Researcher: The target is a bacterial protein, the transcriptional regulator HTH-type FeoC domain-containing protein.

Target sequence: MILRDIADCLQQQQRMTGRELARQFQTSEDAIDAMIGVWMRKGRVRKVSAGGCSGSCCGQRSEIYYEWQPEGLIGFIQKN

Starting minibinder: HAKMIRAIIAEIQHIINSLGQLARRHGSRRAERAYRRAQRRFDRNRARYERNAEPVAAHIDEALDIYLDIEAALN

Predicted starting complex, target first:
């Protein structure tokens, strides 16, 4: 079950890009995002842009990262 | 886009198979009913999943929820 393997991998690495996950599980980045959506809705994974800005202010295209949430407090942490 | 849909369809089937194995290992009627219902729904909707990613994404979410609920109850 790839969903469990993704969760296990993120628990160990704490943070991985969609590109890295797609490469490791030999699937597309779109499929990774869709599957991780399951864990994000459960509060177990957070989707993060590396720049931390609203999209265009950094001038550099950042990759999407996925971070493991040990307690599922994702809705509690809000970036302004 | 087709790669994403095929990968998700395969994962849904893997989740359903894992639920069936869980039911057999524990002799759980609840898990067996959940397995049979999930498999019938998957089979009924398979052509629809191949046409549209939105129902596929919703289905994988539901399938994992059912599996995790059953697994937790059996531990």
């Amino acid at each position: 079950m790839i969903l469990r393997d993704i969760a296990d991998c993120l628990q160990q690495q704490q943070r991985m890009t969609g590109r890295e996950l797609a490469r490791q599980f030999q699937t597309s980045e779109d499929a990774i995002d869709a599957m991780i959506g399951v864990w994000m809705r459960k509060g177990r994974v957070r989707k993060v842009s590396a720049g931390g800005c609203s999209g265009s202010c950094c001038g550099q295209r950042s990759e999407i990262y996925y971070e493991w949430q040990p307690e599922g407090l994702i809705g509690f942490i809000q970036k302004n | 886009h087709a790669k994403m849909i095929r990968a998700i369809i395969a994962e849904i089937q893997h989740i359903i198979n894992s639920l069936g194995q869980l039911a057999r290992r524990h002799g759980s009627r609840r898990a067996e009913r959940a397995y049979r219902r999930a498999q019938r729904r998957f089979d009924r909707n398979r052509a629809r999943y191949e046409r549209n990613a939105e129902p596929v994404a919703a289905h994988i979410d539901e399938a994992l929820d059912i599996y995790l609920d059953i697994e937790a109850a059996l531990n």

Modeller: Every structure here, and every verdict on whether binding rises, falls or holds, is computed rather than measured.

Researcher: In the binder's first helix, Lys3 has no steady partner and Ile15 rests against the target's Met1. Does Lys3Thr + Ile15Leu strengthen the binder's hold?

Modeller: No, predicted binding gets weaker, so the starting design remains the parent sequence. The variant has no reliable placement on the target. Leucine's different branching may fit Met1 less well, but there are no new contacts to check that against.

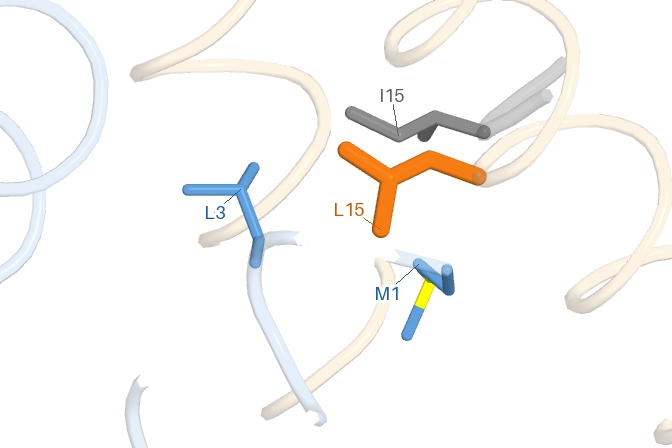
Ile15Leu beside the target's Met1 and Leu3, with the old side chain gray, the new one orange and target residues blue. The close-ups each come from a single predicted structure, whose polar contacts are dashed; the discussion ignores those that don't recur across predictions.

Researcher: Binder Glu11 lies against the target's Met1, Ile2 and Leu3, hydrogen bonding to the backbone of the last two. Ala57, in the third helix, grazes target Arg41. How does Glu11Asp + Ala57Ser affect affinity?

Modeller: Predicted affinity decreases sharply, and no dependable complex emerges. Aspartate is one carbon shorter, so it may bring a charge into the interface without reaching those backbone groups.

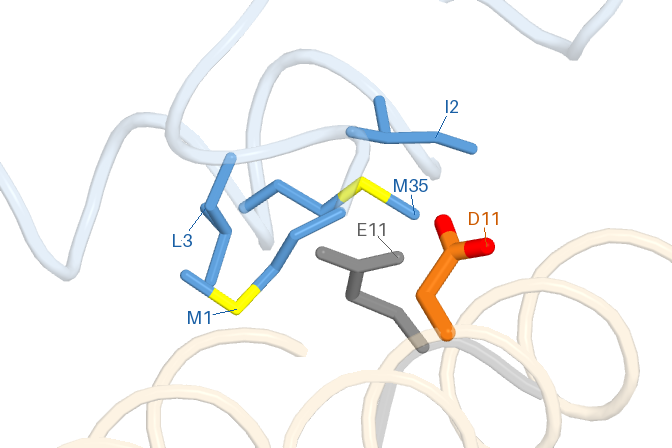
Glu11Asp, overlaid on the parent's pose, with target Met1, Ile2, Leu3 and Met35.

Researcher: Ala7Ile + Glu11Ile replaces that same glutamate and an alanine that brushes the target's Thr27, Ala31 and Met35. True or false: this variant and the parent sequence bind about equally?

Modeller: False; it is predicted to bind far better and becomes the parent sequence. Ile7 packs against target Asp30 and Ala31, and Ile11 against Ala34 and Met35. Binder His14 now meets target Met1 and Ile2, taking over the hydrogen bond to the Ile2 backbone, while binder Met4 and Ile60 lose some packing. The isoleucines probably help by covering a largely nonpolar stretch of target helix, though their shares can't be separated.

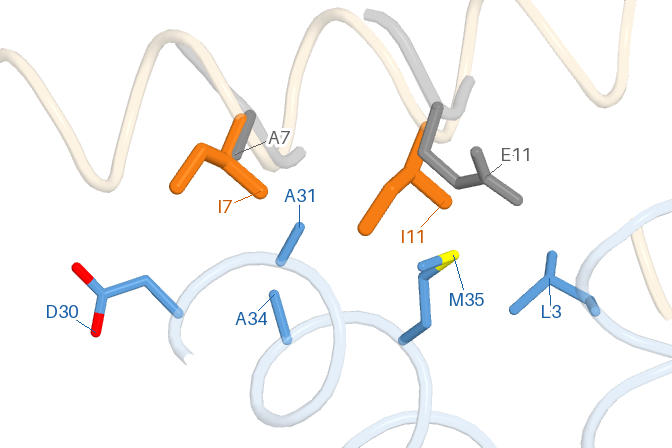
Ala7Ile + Glu11Ile with target Leu3, Asp30, Ala31, Ala34 and Met35, the old binder overlaid on the new pose.

Researcher: Binder Ser18 just reaches target Met1, and Asp65 forms a salt bridge with target Lys42. Does Ser18Thr + Asp65Ala strengthen binding?

Modeller: No, computed binding gets much weaker, with no trustworthy bound arrangement. Alanine cannot pair with the lysine's positive charge, a plausible cause, although threonine may contribute.

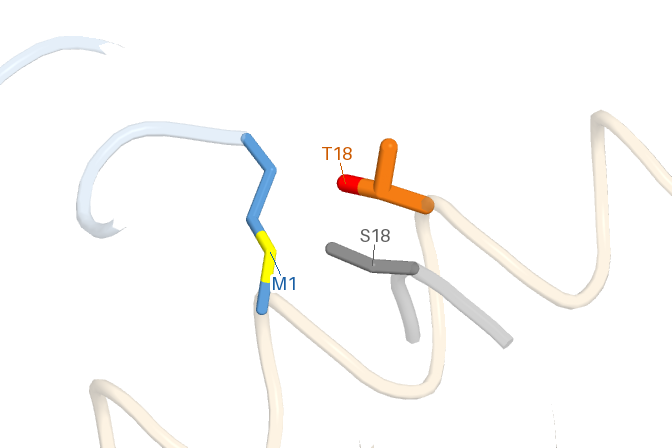
Ser18Thr, overlaid on the parent's pose, with target Met1.

Researcher: Binder Leu68, in the third helix, sits against the target's Trp39. Evaluate Ser18Ile + Leu68Phe, which also changes the serine near target Met1.

Modeller: Predicted affinity falls steeply, and the binder's position becomes uncertain. A rigid phenyl ring may not fit where leucine meets the tryptophan.

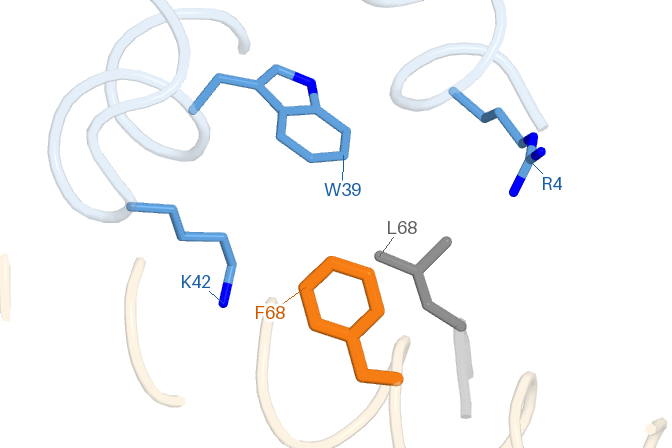
Leu68Phe, overlaid on the parent's pose, with target Arg4, Trp39 and Lys42.

Researcher: Ser18Leu + Leu68Tyr alters the same neighbors of target Met1 and Trp39. Is it true that binding stays about equal?

Modeller: No, the variant is predicted to bind far worse, again without a reliable complex. That fits a poor tolerance for rings at binder position 68, but both variants also enlarge residue 18.

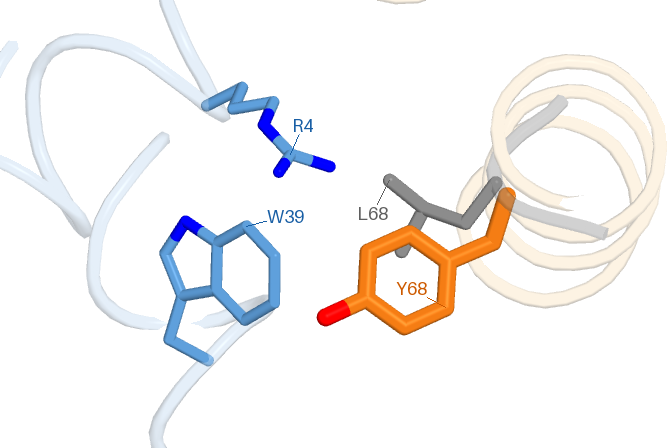
Leu68Tyr, overlaid on the parent's pose, with target Arg4 and Trp39.

Researcher: Binder Asp61 packs against target Arg41, forms a salt bridge with it, and has a backbone hydrogen bond with target Lys42. Does Ser18Ala + Asp61Gly tighten the hold?

Modeller: No, modelled binding gets much weaker. Ala18 settles against target Met1 and binder Leu64 gains contact with target Val38, but Gly61 only skims Val38. Losing the charge pair probably outweighs the added packing, and glycine may also loosen the helix.

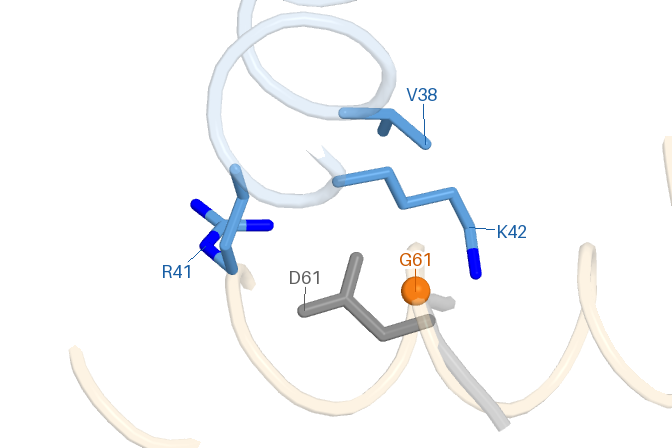
Asp61Gly with target Val38, Arg41 and Lys42.

Researcher: What does Asp61Glu + Leu68Val do to affinity? It changes the binder's partners for target Arg41, Lys42 and Trp39.

Modeller: Predicted affinity decreases greatly, and no convincing pose results. Glutamate keeps the charge but is longer, while valine stays nonpolar but is shorter, which suggests that exact reach matters at one or both sites.

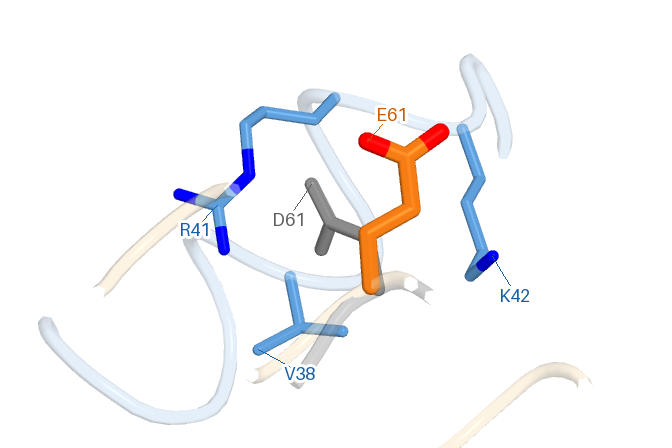
Asp61Glu, overlaid on the parent's pose, with target Val38, Arg41 and Lys42.

Researcher: In the parent sequence, Ile8 has no steady contact, while Glu71 lies along target Arg4 and forms a salt bridge with it. True or false: Ile8Tyr + Glu71Asp leaves binding about equal?

Modeller: False; the variant binds better in the prediction and becomes the parent sequence. Tyr8 reaches target Ala34, Asp71 keeps the salt bridge, and binder Ser18 now rests on target Met1. The ring may extend the first helix's coverage while the shorter acid still serves Arg4, but neither mutation is tested alone.

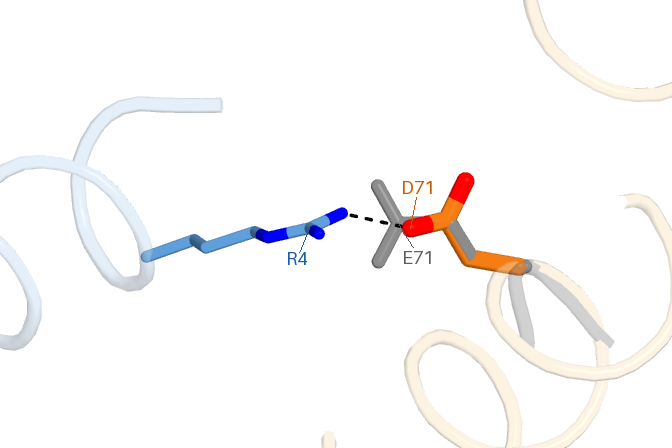
Glu71Asp with target Arg4.

Researcher: Does Ser18Gly + Asp71Leu, replacing those partners of target Met1 and Arg4, strengthen binding?

Modeller: No, predicted binding gets weaker. Leu71 touches Arg4 but cannot pair with its charge, and Gly18 has no steady contact. Binder Ile11 gains target Leu3, but His14 loses its hydrogen bond to target Ile2, and Leu64 loses target Met1. The grip around the start of the target chain seems to slacken.

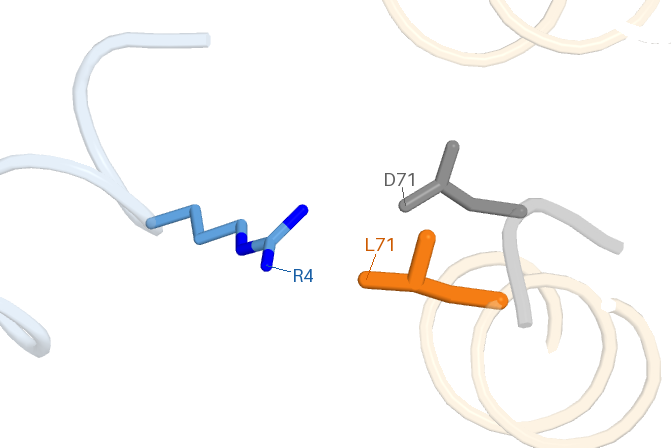
Asp71Leu with target Arg4.

Researcher: Binder Ile7 covers target Asp30 and Ala31, and Tyr67 leans on target Met1. Evaluate Ile7Ala + Tyr67Met.

Modeller: Computed affinity drops sharply, leaving no well-defined complex. Trimming the isoleucine and trading a flat ring for a flexible chain probably costs packing on both binding helices.

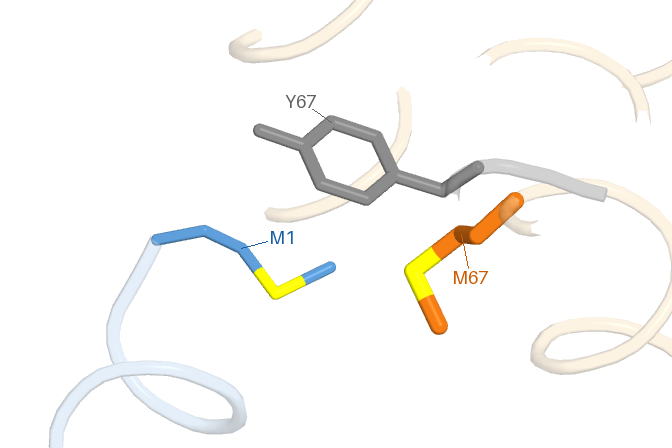
Tyr67Met, overlaid on the parent's pose, with target Met1.

Researcher: Binder Ile15 contacts target Met1 and Leu3, and Asp61 still holds target Arg41 and Lys42. The claim is that Ile15Phe + Asp61Gln binds about as well as the parent sequence. True?

Modeller: False; it is expected to bind far worse, and it can't be placed with confidence. Glutamine can hydrogen bond but lacks the charge for Arg41, and phenylalanine may crowd the target's first residues.

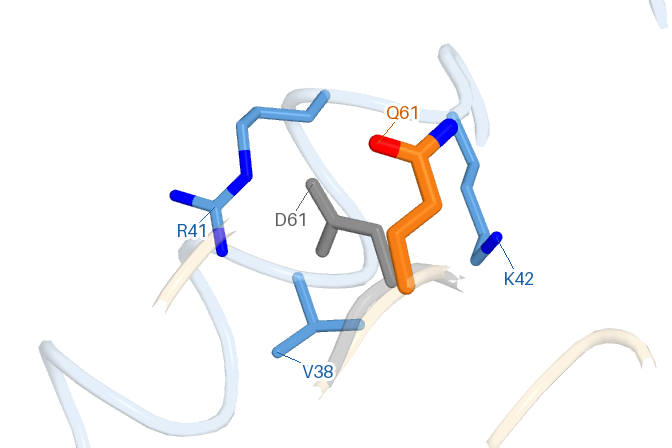
Asp61Gln, overlaid on the parent's pose, with target Val38, Arg41 and Lys42.

Researcher: Binder Met4 lightly touches target Asp30 and Ala34, and Tyr8 sits on that same alanine. Does Met4Phe + Tyr8Met strengthen the hold?

Modeller: No, predicted binding stays roughly where it was, and the parent sequence is kept. Phe4 now packs against Ala34, while Met8 only grazes it. One ring may be standing in for the other from a helical turn away.

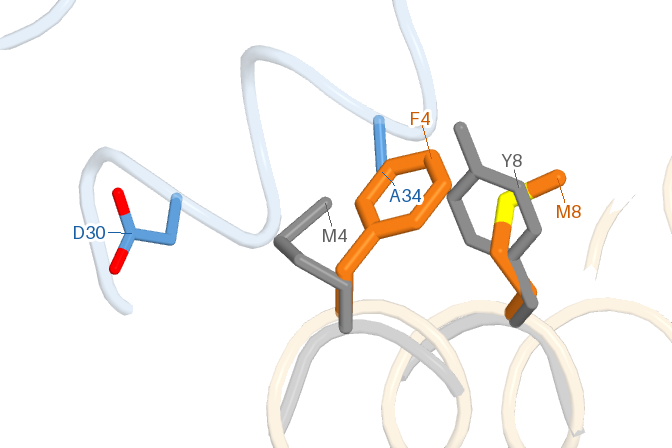
Met4Phe + Tyr8Met with target Asp30 and Ala34.

Researcher: His1, in the loop at the binder's start, has no steady contact, and Ala57 only brushes target Arg41. What is the effect of His1Ser + Ala57Leu?

Modeller: Predicted affinity increases, and this becomes the parent sequence. Ser1 has no steady partner either, whereas Leu57 lies against Arg41. Arginine offers a nonpolar stem as well as a charged tip, so leucine is the likelier contributor, though no variant isolates it.

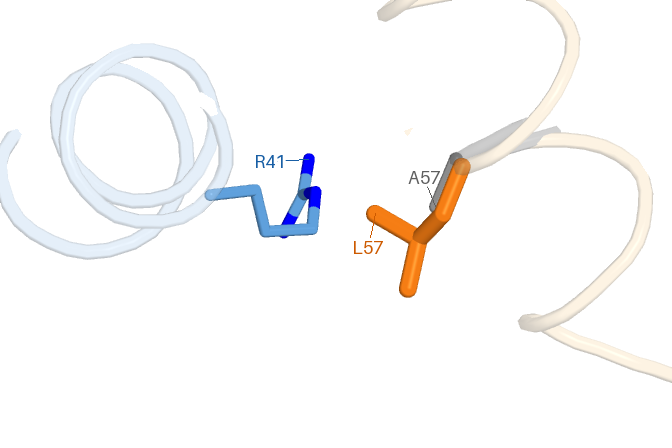
Ala57Leu with target Arg41.

Researcher: Binder Tyr67 and Leu68 rest on target Met1 and Trp39, respectively. True or false: Tyr67Phe + Leu68Lys binds about as well as the parent sequence?

Modeller: False; modelled binding is far worse. Both new residues keep those partners, while binder Met4 loses target Asp30 and Ile15 loses target Met1. The contacts don't fully explain so large a drop. A positive charge near the target's Arg4 may be costly, as may removing tyrosine's hydroxyl.

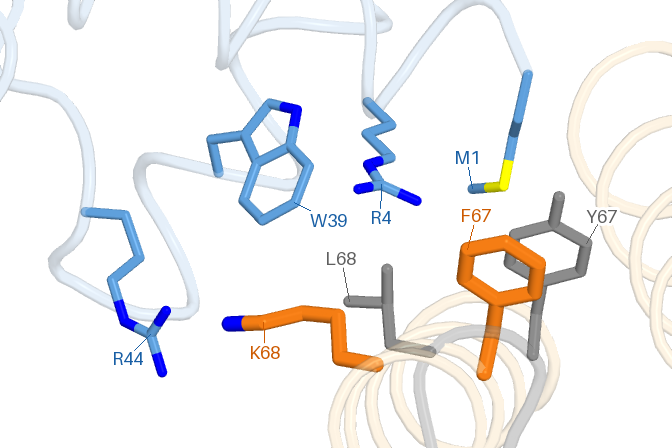
Tyr67Phe + Leu68Lys with target Met1, Arg4, Trp39 and Arg44.

Researcher: Binder His14 contacts target Met1 and Ile2 and hydrogen bonds to the Ile2 backbone, while Ser18 now only skims Met1. Does His14Tyr + Ser18Phe strengthen binding?

Modeller: No, it weakens in the prediction. Tyr14 preserves the histidine's interactions, and Phe18 packs against Met1. However, the first helix's contacts shuffle around target Asp30 and Ala34, and binder Leu68 loses target Trp39. The larger rings may nudge the binder out of its seat.

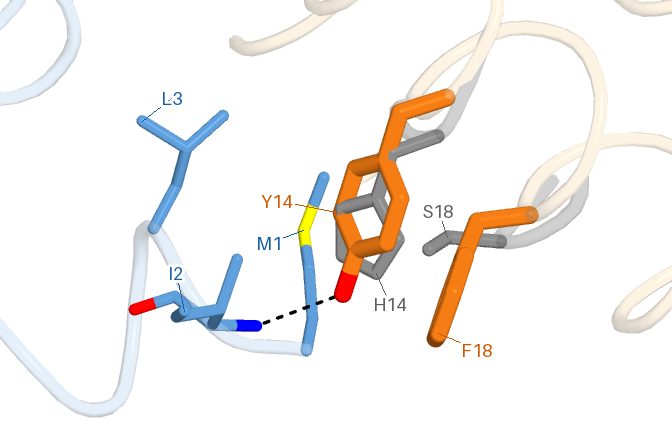
His14Tyr + Ser18Phe with target Met1, Ile2 and Leu3.

Researcher: Binder Ile15 meets target Met1 and Leu3, and Leu64 nestles among target Met1, Trp39 and Lys42. Evaluate Ile15Glu + Leu64Tyr.

Modeller: Expected affinity decreases greatly, with no credible docking. Placing a charge against nonpolar side chains and forcing a ring into a leucine's space could each disrupt the interface.

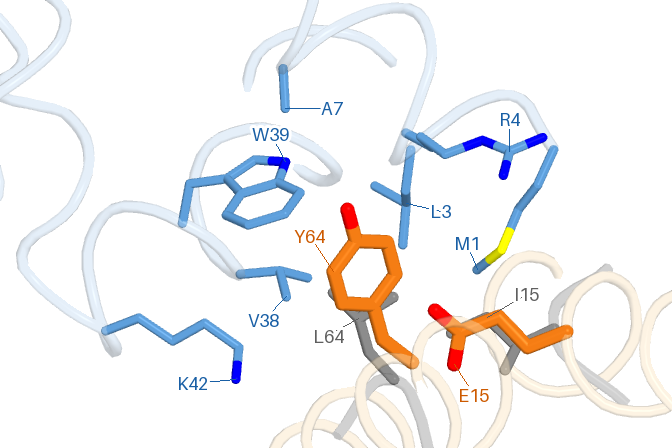
Ile15Glu + Leu64Tyr with target Met1, Leu3, Arg4, Ala7, Val38, Trp39 and Lys42.

Researcher: Binder Ile11 covers target Ala34 and Met35, and Leu68 touches target Trp39. Is Ile11Phe + Leu68Glu about equal to the parent sequence?

Modeller: No, it is predicted to bind far worse. Phe11 adds target Leu3 and Val38 to its contacts, Glu68 pairs with target Arg4 instead of packing against Trp39, and binder Asp61 gains a salt bridge to target Lys42. Yet binder Asp71 loses its bridge to Arg4, and Lys3 and Ile7 lose their hold on target Asp30. The new contacts may simply displace more useful ones.

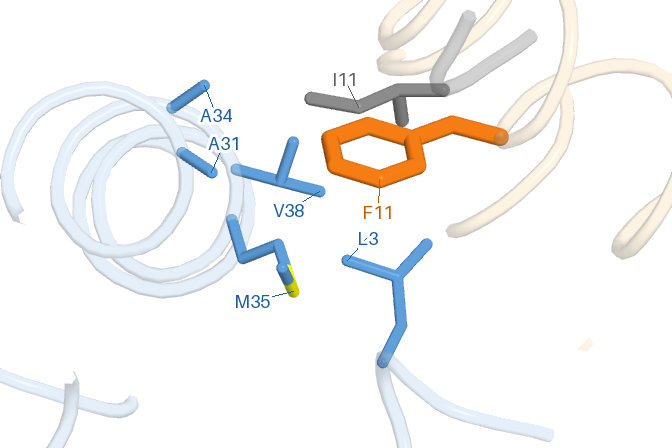
Ile11Phe with target Leu3, Ala31, Ala34, Met35 and Val38.

Researcher: Binder Asp65 pairs with target Lys42, and Tyr67 lies on target Met1. Does Asp65Tyr + Tyr67Met improve the hold?

Modeller: No, predicted binding gets much weaker, and the bound position is unresolved. As with Asp65Ala, an acid facing Lys42 is gone, but Tyr67Met also appears in another poor variant, so either could be responsible.

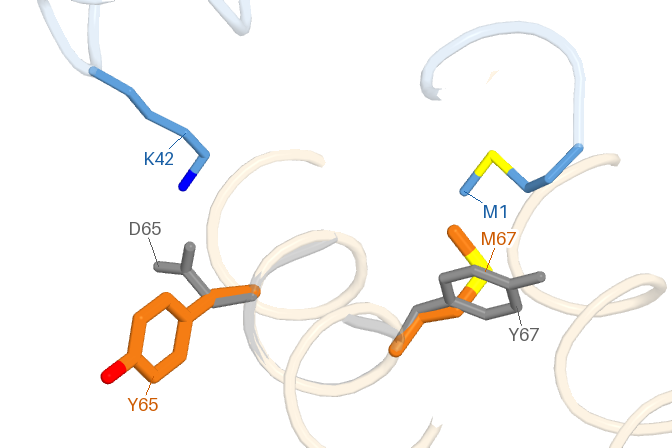
Asp65Tyr + Tyr67Met, overlaid on the parent's pose, with target Met1 and Lys42.

Researcher: Which design ranks best overall?

Modeller: The one carrying His1Ser + Ala7Ile + Ile8Tyr + Glu11Ile + Ala57Leu + Glu71Asp. It is predicted to bind far better than the start, with a confidently modelled interface.

Its sequence is: SAKMIRIYIAIIQHIINSLGQLARRHGSRRAERAYRRAQRRFDRNRARYERNAEPVLAHIDEALDIYLDIDAALN

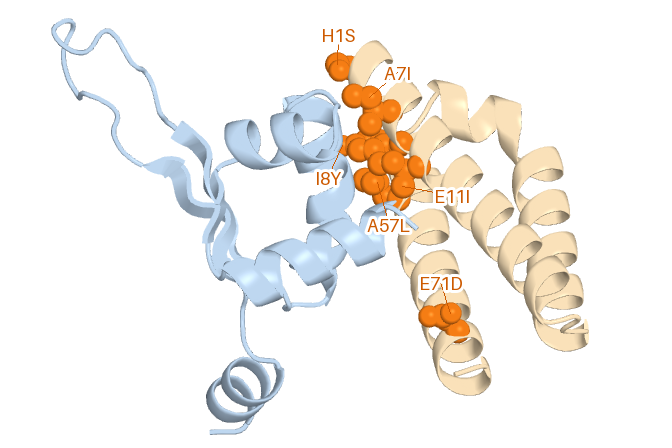
The final complex, with the target pale blue, the binder pale orange and side chains that differ from the start as orange spheres.

Researcher: What does this target want from a binder?

Modeller: The predictions favor nonpolar packing flanked by acids. On the binder's first helix, that means isoleucines at 7 and 11 against target Asp30, Ala31, Ala34 and Met35, plus a ring over Ala34, from position 8 or perhaps 4. Binder His14 supplies a hydrogen bond to the target's Ile2 backbone, and Ile15 covers target Met1 and Leu3.

On the third helix, they favor leucines at 57, 64 and 68 against the target's Arg41 and Trp39 region, and Tyr67 on target Met1. Aspartates at 61, 65 and 71 pair with target Arg41, Lys42 and Arg4, respectively.

Because the mutations come in pairs, blame on any single position is tentative. Still, the predictions disfavor removing those acids, placing a charge at 11, 15 or 68, reshaping Ile15 or Tyr67, and swapping Leu64 or Leu68 for rings. Added bulk fares best where a small residue hardly reaches the target, as at 7 and 57, though no variant that changes Ser18 comes out ahead.